Student: The target is the tRNA threonylcarbamoyladenosine biosynthesis protein TsaE from Spirochaetales, with this sequence: MELLSHSFEETLQWGKKVGKSLKPGDIIALKGDLGAGKTSITKGIAKSLGIEDEITSPTYTIVSEYEGSIPLYHMDMYRISGVEEFEMLGVDELLFGKGITLIEWSERILEYLPEDCKSISIQIMESGVRKIILEGISL

The starting minibinder is: MSLLGQYYAILRAVRNASTPQERRRAGRRIVDLLAEAAKSPAATEEFFGMLEDLRAEGLERYRELKAQ

Predicted structure:
């Protein structure tokens, strides 16, 4: 499913609609270049879950946990060397729980992802408009 | 407890772990401390470097315990 966004506010509104479609235990790969709108769509998802916390792009954090109507786990695997470190950190257990997990750089832990993993990809088009590609997610 | 106090407590837990499960429990504390430090104006780039080194030491220890 493909969506267009003309502003970070519109990306946030798409995030709210996506969040309403998610269920406990969902694992979503979040993809896109820096500045594409990953934080904005994450904020929209968080708002749909009633989360009031400040959502920021993690530079050093591996997991940020937020309480809402469904727990939200925001993982960034950029600094993780692979699945063995992921296991060592004990955060793999979150994937089997009842929260919604958003994972950036999910290819670092590919073996832990479902074969048909849900995904959100945000591409910046030459016009500056964002194309948001949803896989396994229907609005 | 201070960020540095928490760091040393975790370092001791990493070094004293005798099973992979104990090591994983200490590993989760590293993740939690990283999240806390990211929100703290007291956290320096040097402190994040210390946590990065702790993750590396922890991974090495984890591999050793799994090989037993």
């Amino acid at each position: 499913m493909e969506l267009l966004s003309h502003s970070f506010e519109e990306t946030l509104q798409w995030g709210k609609k996506v969040g309403k479609s998610l269920k406990p235990g969902d694992i979503i790969a979040l993809k896109g270049d820096l500045g594409a709108g990953k934080t904005s769509i994450t904020k929209g998802i968080a708002k749909s879950l009633g989360i009031e916390d400040e959502i920021t792009s993690p530079t050093y954090t591996i997991v940020s946990e937020y309480e809402g109507s469904i727990p939200l786990y925001h993982m960034d695997m950029y600094r993780i060397s692979g699945v063995e470190e992921f296991e060592m950190l004990g955060v793999d257990e979150l994937l089997f729980g009842k929260g919604i997990t958003l994972i950036e750089w999910s290819e670092r832990i590919l073996e832990y992802l479902p074969e048909d993993c849900k995904s959100i990809s945000i591409q910046i088009m030459e016009s500056g408009v964002r194309k948001i590609i949803l896989e396994g997610i229907s609005l | 407890m201070s960020l540095l106090g928490q760091y040393y407590a975790i370092l001791r837990a990493v070094r004293n772990a005798s099973t992979p499960q104990e090591r994983r429990r200490a590993g989760r504390r590293i993740v939690d401390l990283l999240a806390e430090a990211a929100k703290s104006p007291a956290a320096t780039e040097e402190f994040f470097g210390m946590l990065e080194d702790l993750r590396a030491e922890g991974l090495e220890r984890y591999r050793e315990l799994k090989a037993q």

Tutor: All structures and effects on binding here are a prediction model's presumably reasonable guesses, not measurements.

Student: The first round is R24->F, in the binder's second helix. What does the arginine touch?

Tutor: It forms salt bridges with target D92 and E93, hydrogen-bonds to the backbone of E87 and rests against M88. The swap is predicted to be damaging. Phenylalanine meets only target G90, and probably suffers from offering the two acids no charge.

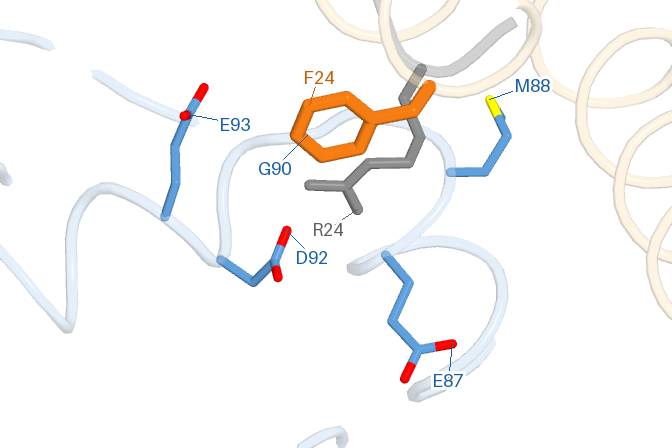
R24->F near target E87, M88, G90, D92 and E93, with the old side chain gray, the new one orange and target residues blue. Here and below, any dashes link polar atoms that lie close in one sampled model; the text counts only contacts that most of the models share.

Student: What about A35->Q, where the alanine just grazes target T61 and V63?

Tutor: It is predicted to be tolerated, leaving the running best unchanged. Glutamine hydrogen-bonds to target E65 and the backbone of V63, but binder V31 loses its contact with V63, so the effects may cancel.

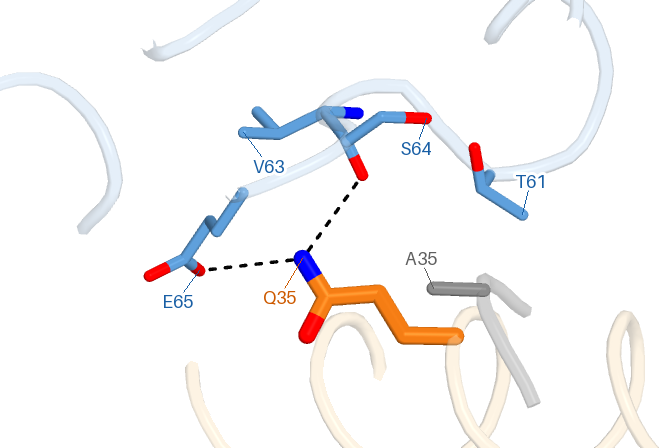
A35->Q beside target T61, V63, S64 and E65.

Student: In the third helix, binder E52 pairs with target R79. How does E52->W fare?

Tutor: It ranks lower. Tryptophan lies against target Y60 and R79 and hydrogen-bonds to the Y60 backbone. However, the salt bridge goes, and binder R55 loses its contacts with target I62 and R79. The bulky ring may disturb this neighbor.

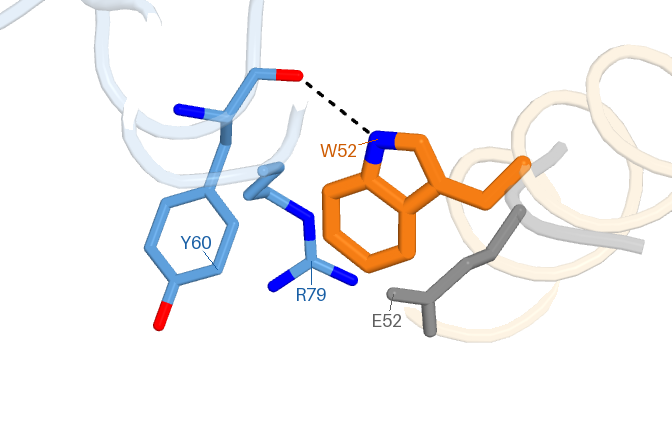
E52->W with target Y60 and R79.

Student: And G58->R, at a glycine that only brushes target M88?

Tutor: That is a large predicted loss. The variant cannot be placed on the target with confidence, so its contacts are unknown. Perhaps there is no room for a long side chain.

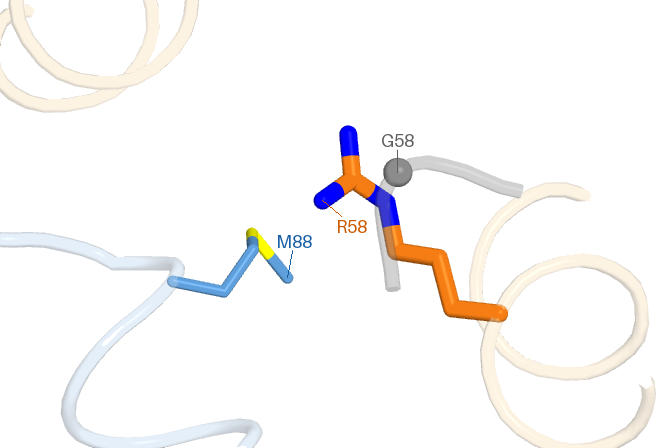
G58->R laid onto the earlier design's pose, near target M88.

Student: Binder R55 touches target I62, hydrogen-bonds to the R79 backbone and forms a salt bridge with E85. What does R55->V do?

Tutor: It is expected to reduce affinity sharply. Valine merely touches target E85. It cannot replace either polar interaction and seems too short to reach I62.

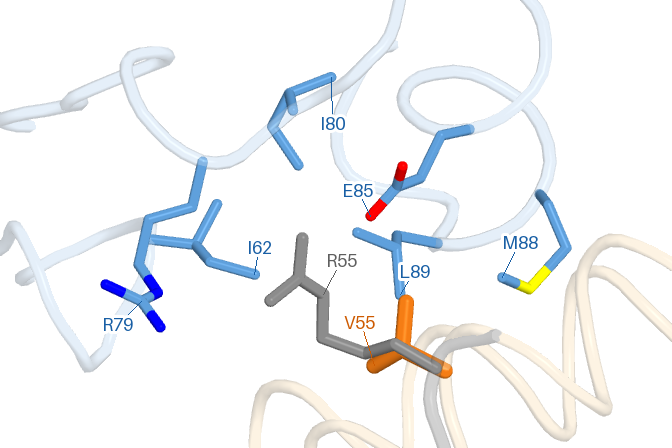
R55->V among target I62, R79, I80, E85, M88 and L89.

Student: Next is A17->V + E52->A. Binder A17 sits in a loop without lasting target contact, while E52 has its bridge to target R79.

Tutor: The pair ranks lower. Neither new residue engages the target steadily, and other contacts shift. The missing bridge is a plausible cause, as with tryptophan, but the two swaps cannot be separated.

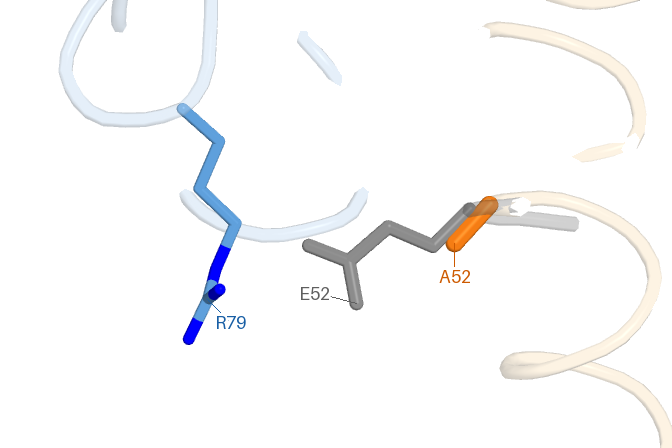
E52->A beside target R79.

Student: How about R55->N, again replacing the arginine that spans target I62, R79 and E85?

Tutor: It is predicted to be damaging. Asparagine makes only a hydrogen bond to target E85, suggesting that polarity alone cannot replace arginine's reach and charge.

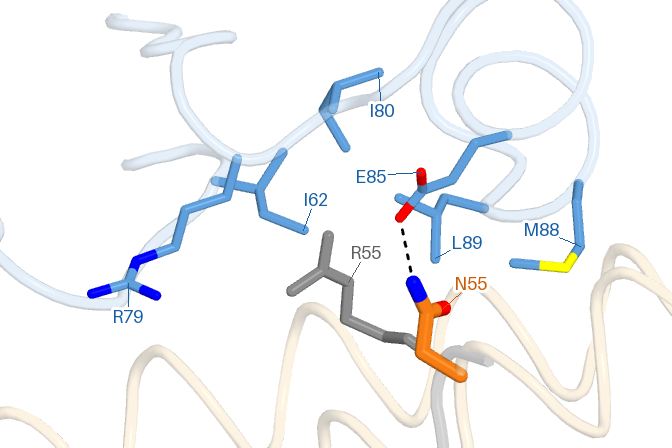
R55->N with target I62, R79, E85 and their neighbors.

Student: Then E45->K + R55->F changes that same arginine, along with a glutamate that hydrogen-bonds to target Y60.

Tutor: Together they give a predicted loss. Phenylalanine nestles among target I62, I80, E85, M88 and L89, while binder K45 finds no steady partner. The broad packing apparently fails to repay the lost polar bonds, though either swap could be responsible.

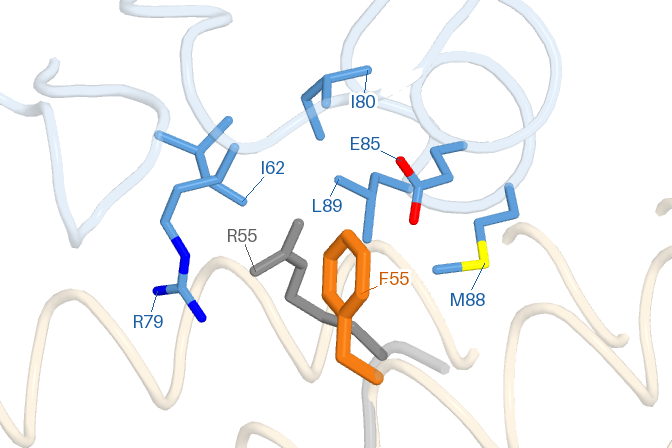
R55->F among target I62, R79, I80, E85, M88 and L89.

Student: What does R24->Y do at the arginine that bridges target D92 and E93?

Tutor: It is expected to reduce affinity. Tyrosine hydrogen-bonds to target D92 and leans on G90 and E93. As with phenylalanine, a neutral ring seems a poor substitute for a positive charge beside these acids.

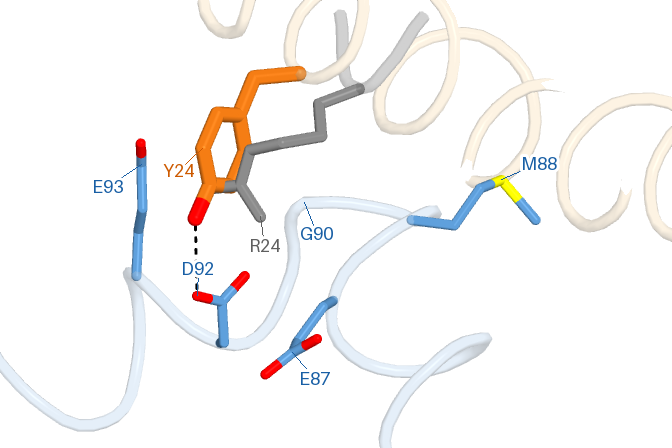
R24->Y near target E87, M88, G90, D92 and E93.

Student: Now L34->M + K66->L. The leucine sits against target Y60 and I62, and the lysine pairs with target E84 and E87.

Tutor: This ranks lower than the starting design, which is still the running best. Methionine keeps target I62 and trades Y60 for T61, while the new leucine hardly reaches target E84. Removing a positive charge from that acidic stretch may be the cost, but neither swap is tested alone.

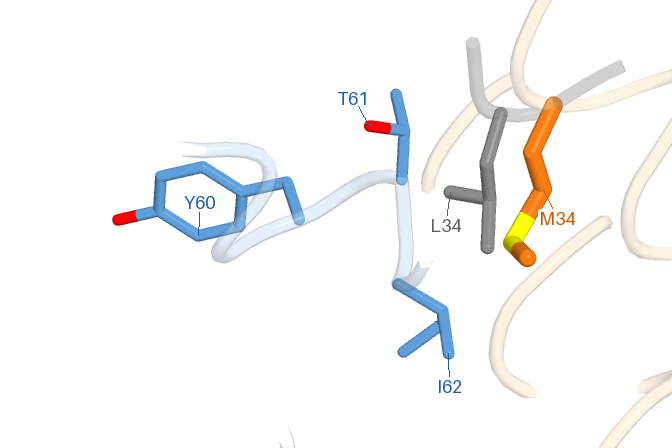
L34->M beside target Y60, T61 and I62.

Student: Binder L59 lies against target E84 and E85. What happens with L59->Q?

Tutor: The swap is predicted to be advantageous and enters the running best. Glutamine hydrogen-bonds to target E84 and contacts both it and M88. An amide probably suits these acidic surroundings better than a hydrocarbon. Other contacts shift too: binder R23 gains a hydrogen bond to the target M88 backbone, and binder K66 loses its bridge to E84.

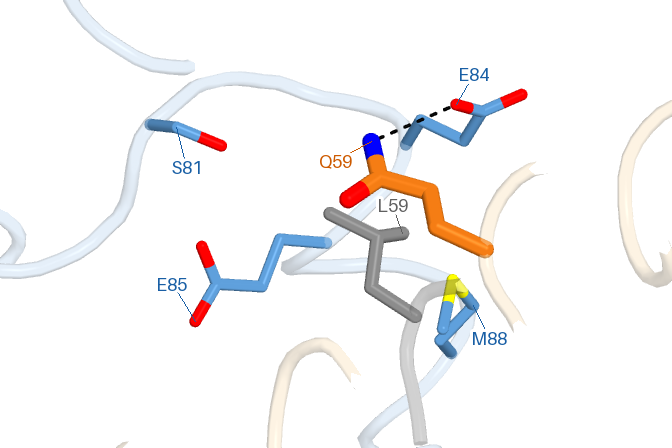
L59->Q with target S81, E84, E85 and M88.

Student: On that design comes A35->N, where the alanine now only skims target T61.

Tutor: It is expected to enhance affinity and is carried forward. Asparagine hydrogen-bonds to the target V63 backbone, and binder L34 and E45 pick up contacts with target Y60, although binder E52 loses its salt bridge. Glutamine reaches the same backbone without a gain, so the shorter amide may fit better, but the two are tried on different designs.

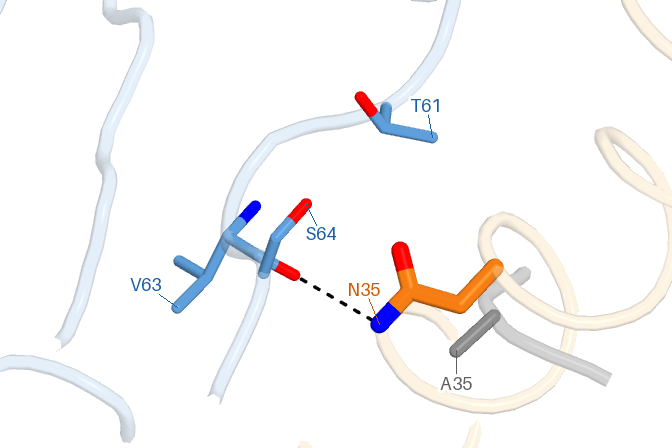
A35->N beside target T61, V63 and S64.

Student: Binder R24 now touches target G90, and still bonds to D92, E93 and the E87 backbone. What about R24->K?

Tutor: It ranks far lower. Lysine keeps the bridge to target D92 and rests on E87 and M88, but loses E93 and the backbone bond. Neighboring binder R23 also loses its bond to the M88 backbone. Positive charge alone is apparently not enough in this setting.

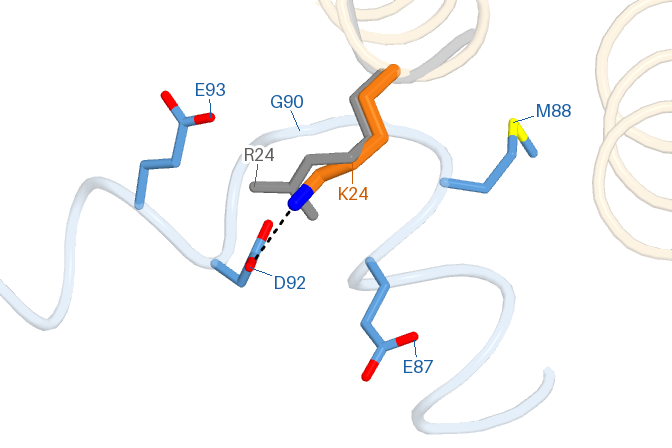
R24->K near target E87, M88, G90, D92 and E93.

Student: And A38->V, where the alanine sits against target P58?

Tutor: The predicted loss is large. Valine still contacts P58, but farther along the helix, binder R23 and R28 lose target M88 and G90 respectively. The branched side chain may nudge the helix out of position.

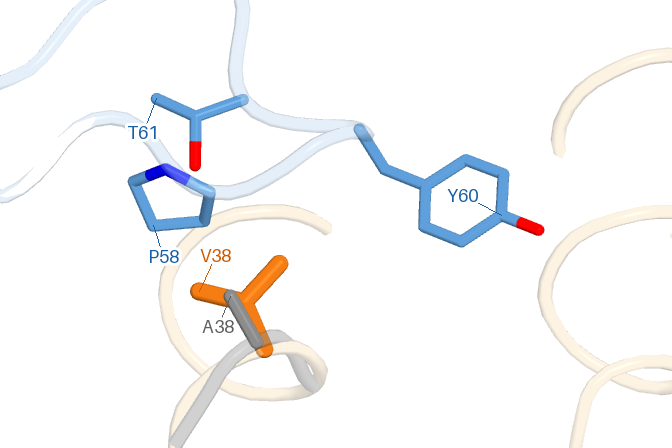
A38->V with target P58, Y60 and T61.

Student: What about R24->K + A42->D? That replaces the arginine bridging target D92 and E93, plus a loop alanine with no regular target partner.

Tutor: This is predicted to be very damaging. Binder D42 makes no stable contact, and the lysine touches target E87, M88 and G90 but bridges only to D92. The resemblance to R24->K alone suggests the same weakness.

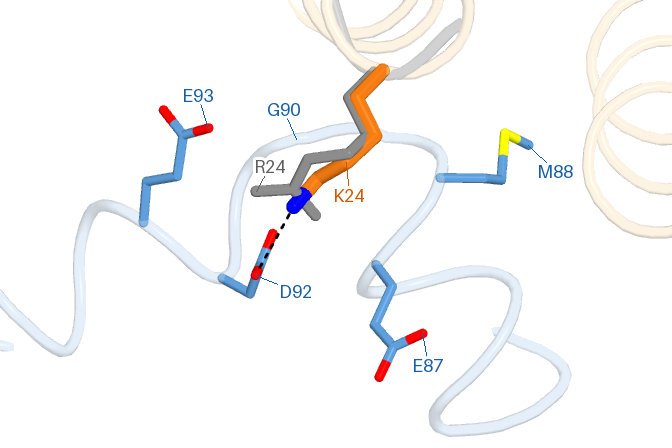
R24->K from this pair, with target E87, M88, G90, D92 and E93.

Student: Binder E36 has no lasting contact with the target. How does E36->K fare?

Tutor: It is expected to reduce affinity greatly. Lysine has no steady partner either, so direct contacts do not explain this. Binder R23 loses target M88 and binder R28 loses target G90, which hints at an indirect effect.

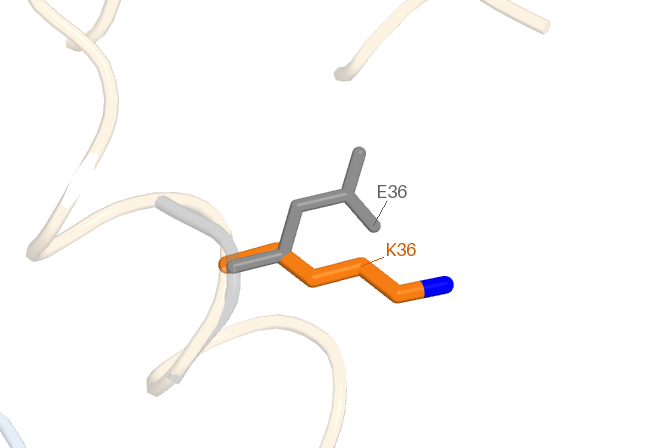
E36->K, with no target residue close enough to draw.

Student: Next is R23->M + R24->K. Binder R23 lies on target M88 and bonds to its backbone, while R24 holds target D92, E93, G90 and the E87 backbone.

Tutor: The pair ranks higher, and both swaps join the running best. Methionine rests on target M88. Lysine touches target E87, M88 and G90 and now bridges to both D92 and E93, while binder Q59 gains a hydrogen bond to target S81. Since R24->K alone is a large predicted loss on the same design, methionine makes the difference here, perhaps by removing an adjacent positive charge and letting lysine settle between the acids. Whether R23->M helps by itself is unknown.

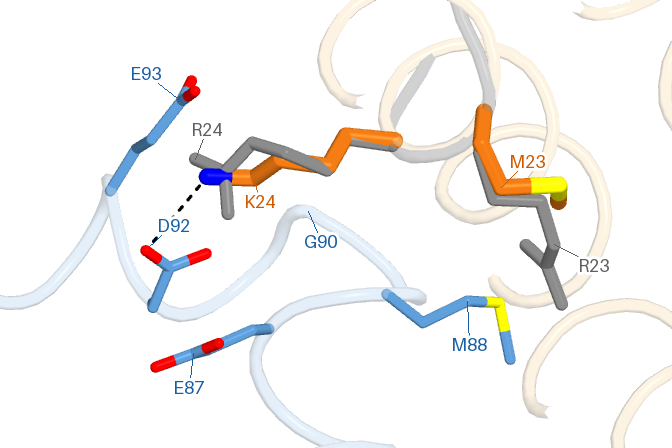
R23->M + R24->K near target E87, M88, G90, D92 and E93.

Student: Binder K66 forms a salt bridge with target E87. What does K66->R do?

Tutor: It ranks about level, so lysine stays. Arginine makes the same bridge, suggesting that either positive side chain serves.

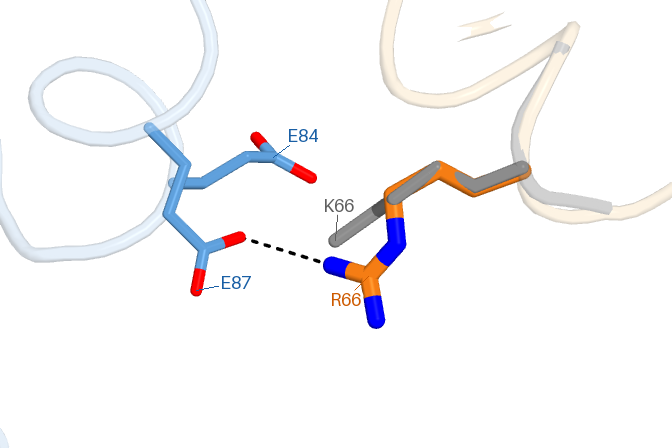
K66->R beside target E84 and E87.

Student: Which design is best overall?

Tutor: The one carrying R23->M + R24->K + A35->N + L59->Q, which ranks far higher than the start and has a confidently predicted interface. Its sequence is: MSLLGQYYAILRAVRNASTPQEMKRAGRRIVDLLNEAAKSPAATEEFFGMLEDLRAEGQERYRELKAQ

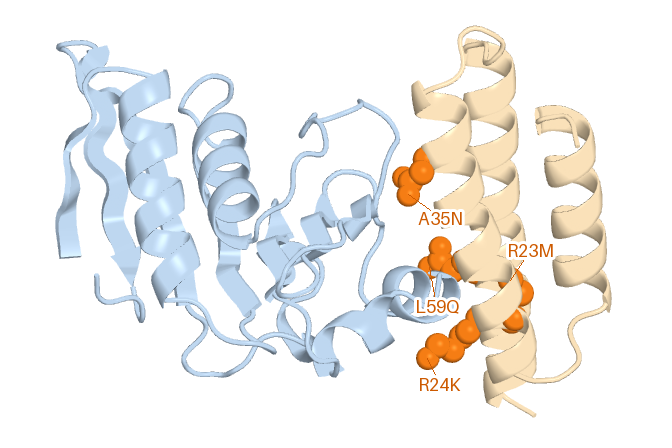
The final complex, with the target pale blue, the binder pale orange and side chains that differ from the start as orange spheres.

Student: So what does this target want from a binder?

Tutor: The predictions favor positive and polar side chains facing the target's acids between E84 and E93. Binder position 24 does best with a positive residue reaching both D92 and E93: arginine, or lysine when methionine occupies 23. Position 55 favors arginine, which spans target I62, R79 and E85. Glutamine suits 59, beside target S81 and E84, and asparagine suits 35, against the target V63 backbone. Either lysine or arginine serves at 66.

Nonpolar packing completes the modelled interface, with binder M23 and Y62 on target M88, binder V31 on target L89 and V91, and binder L34 and F48 on target Y60, though none of these positions is varied alone.

The predictions argue against aromatic rings at binder position 24, lysine there while R23 remains, short neutral residues at 55, and tryptophan at 52. They also favor keeping binder A38 and G58 small, and avoiding lysine at 36, even though that position has no steady contact with the target.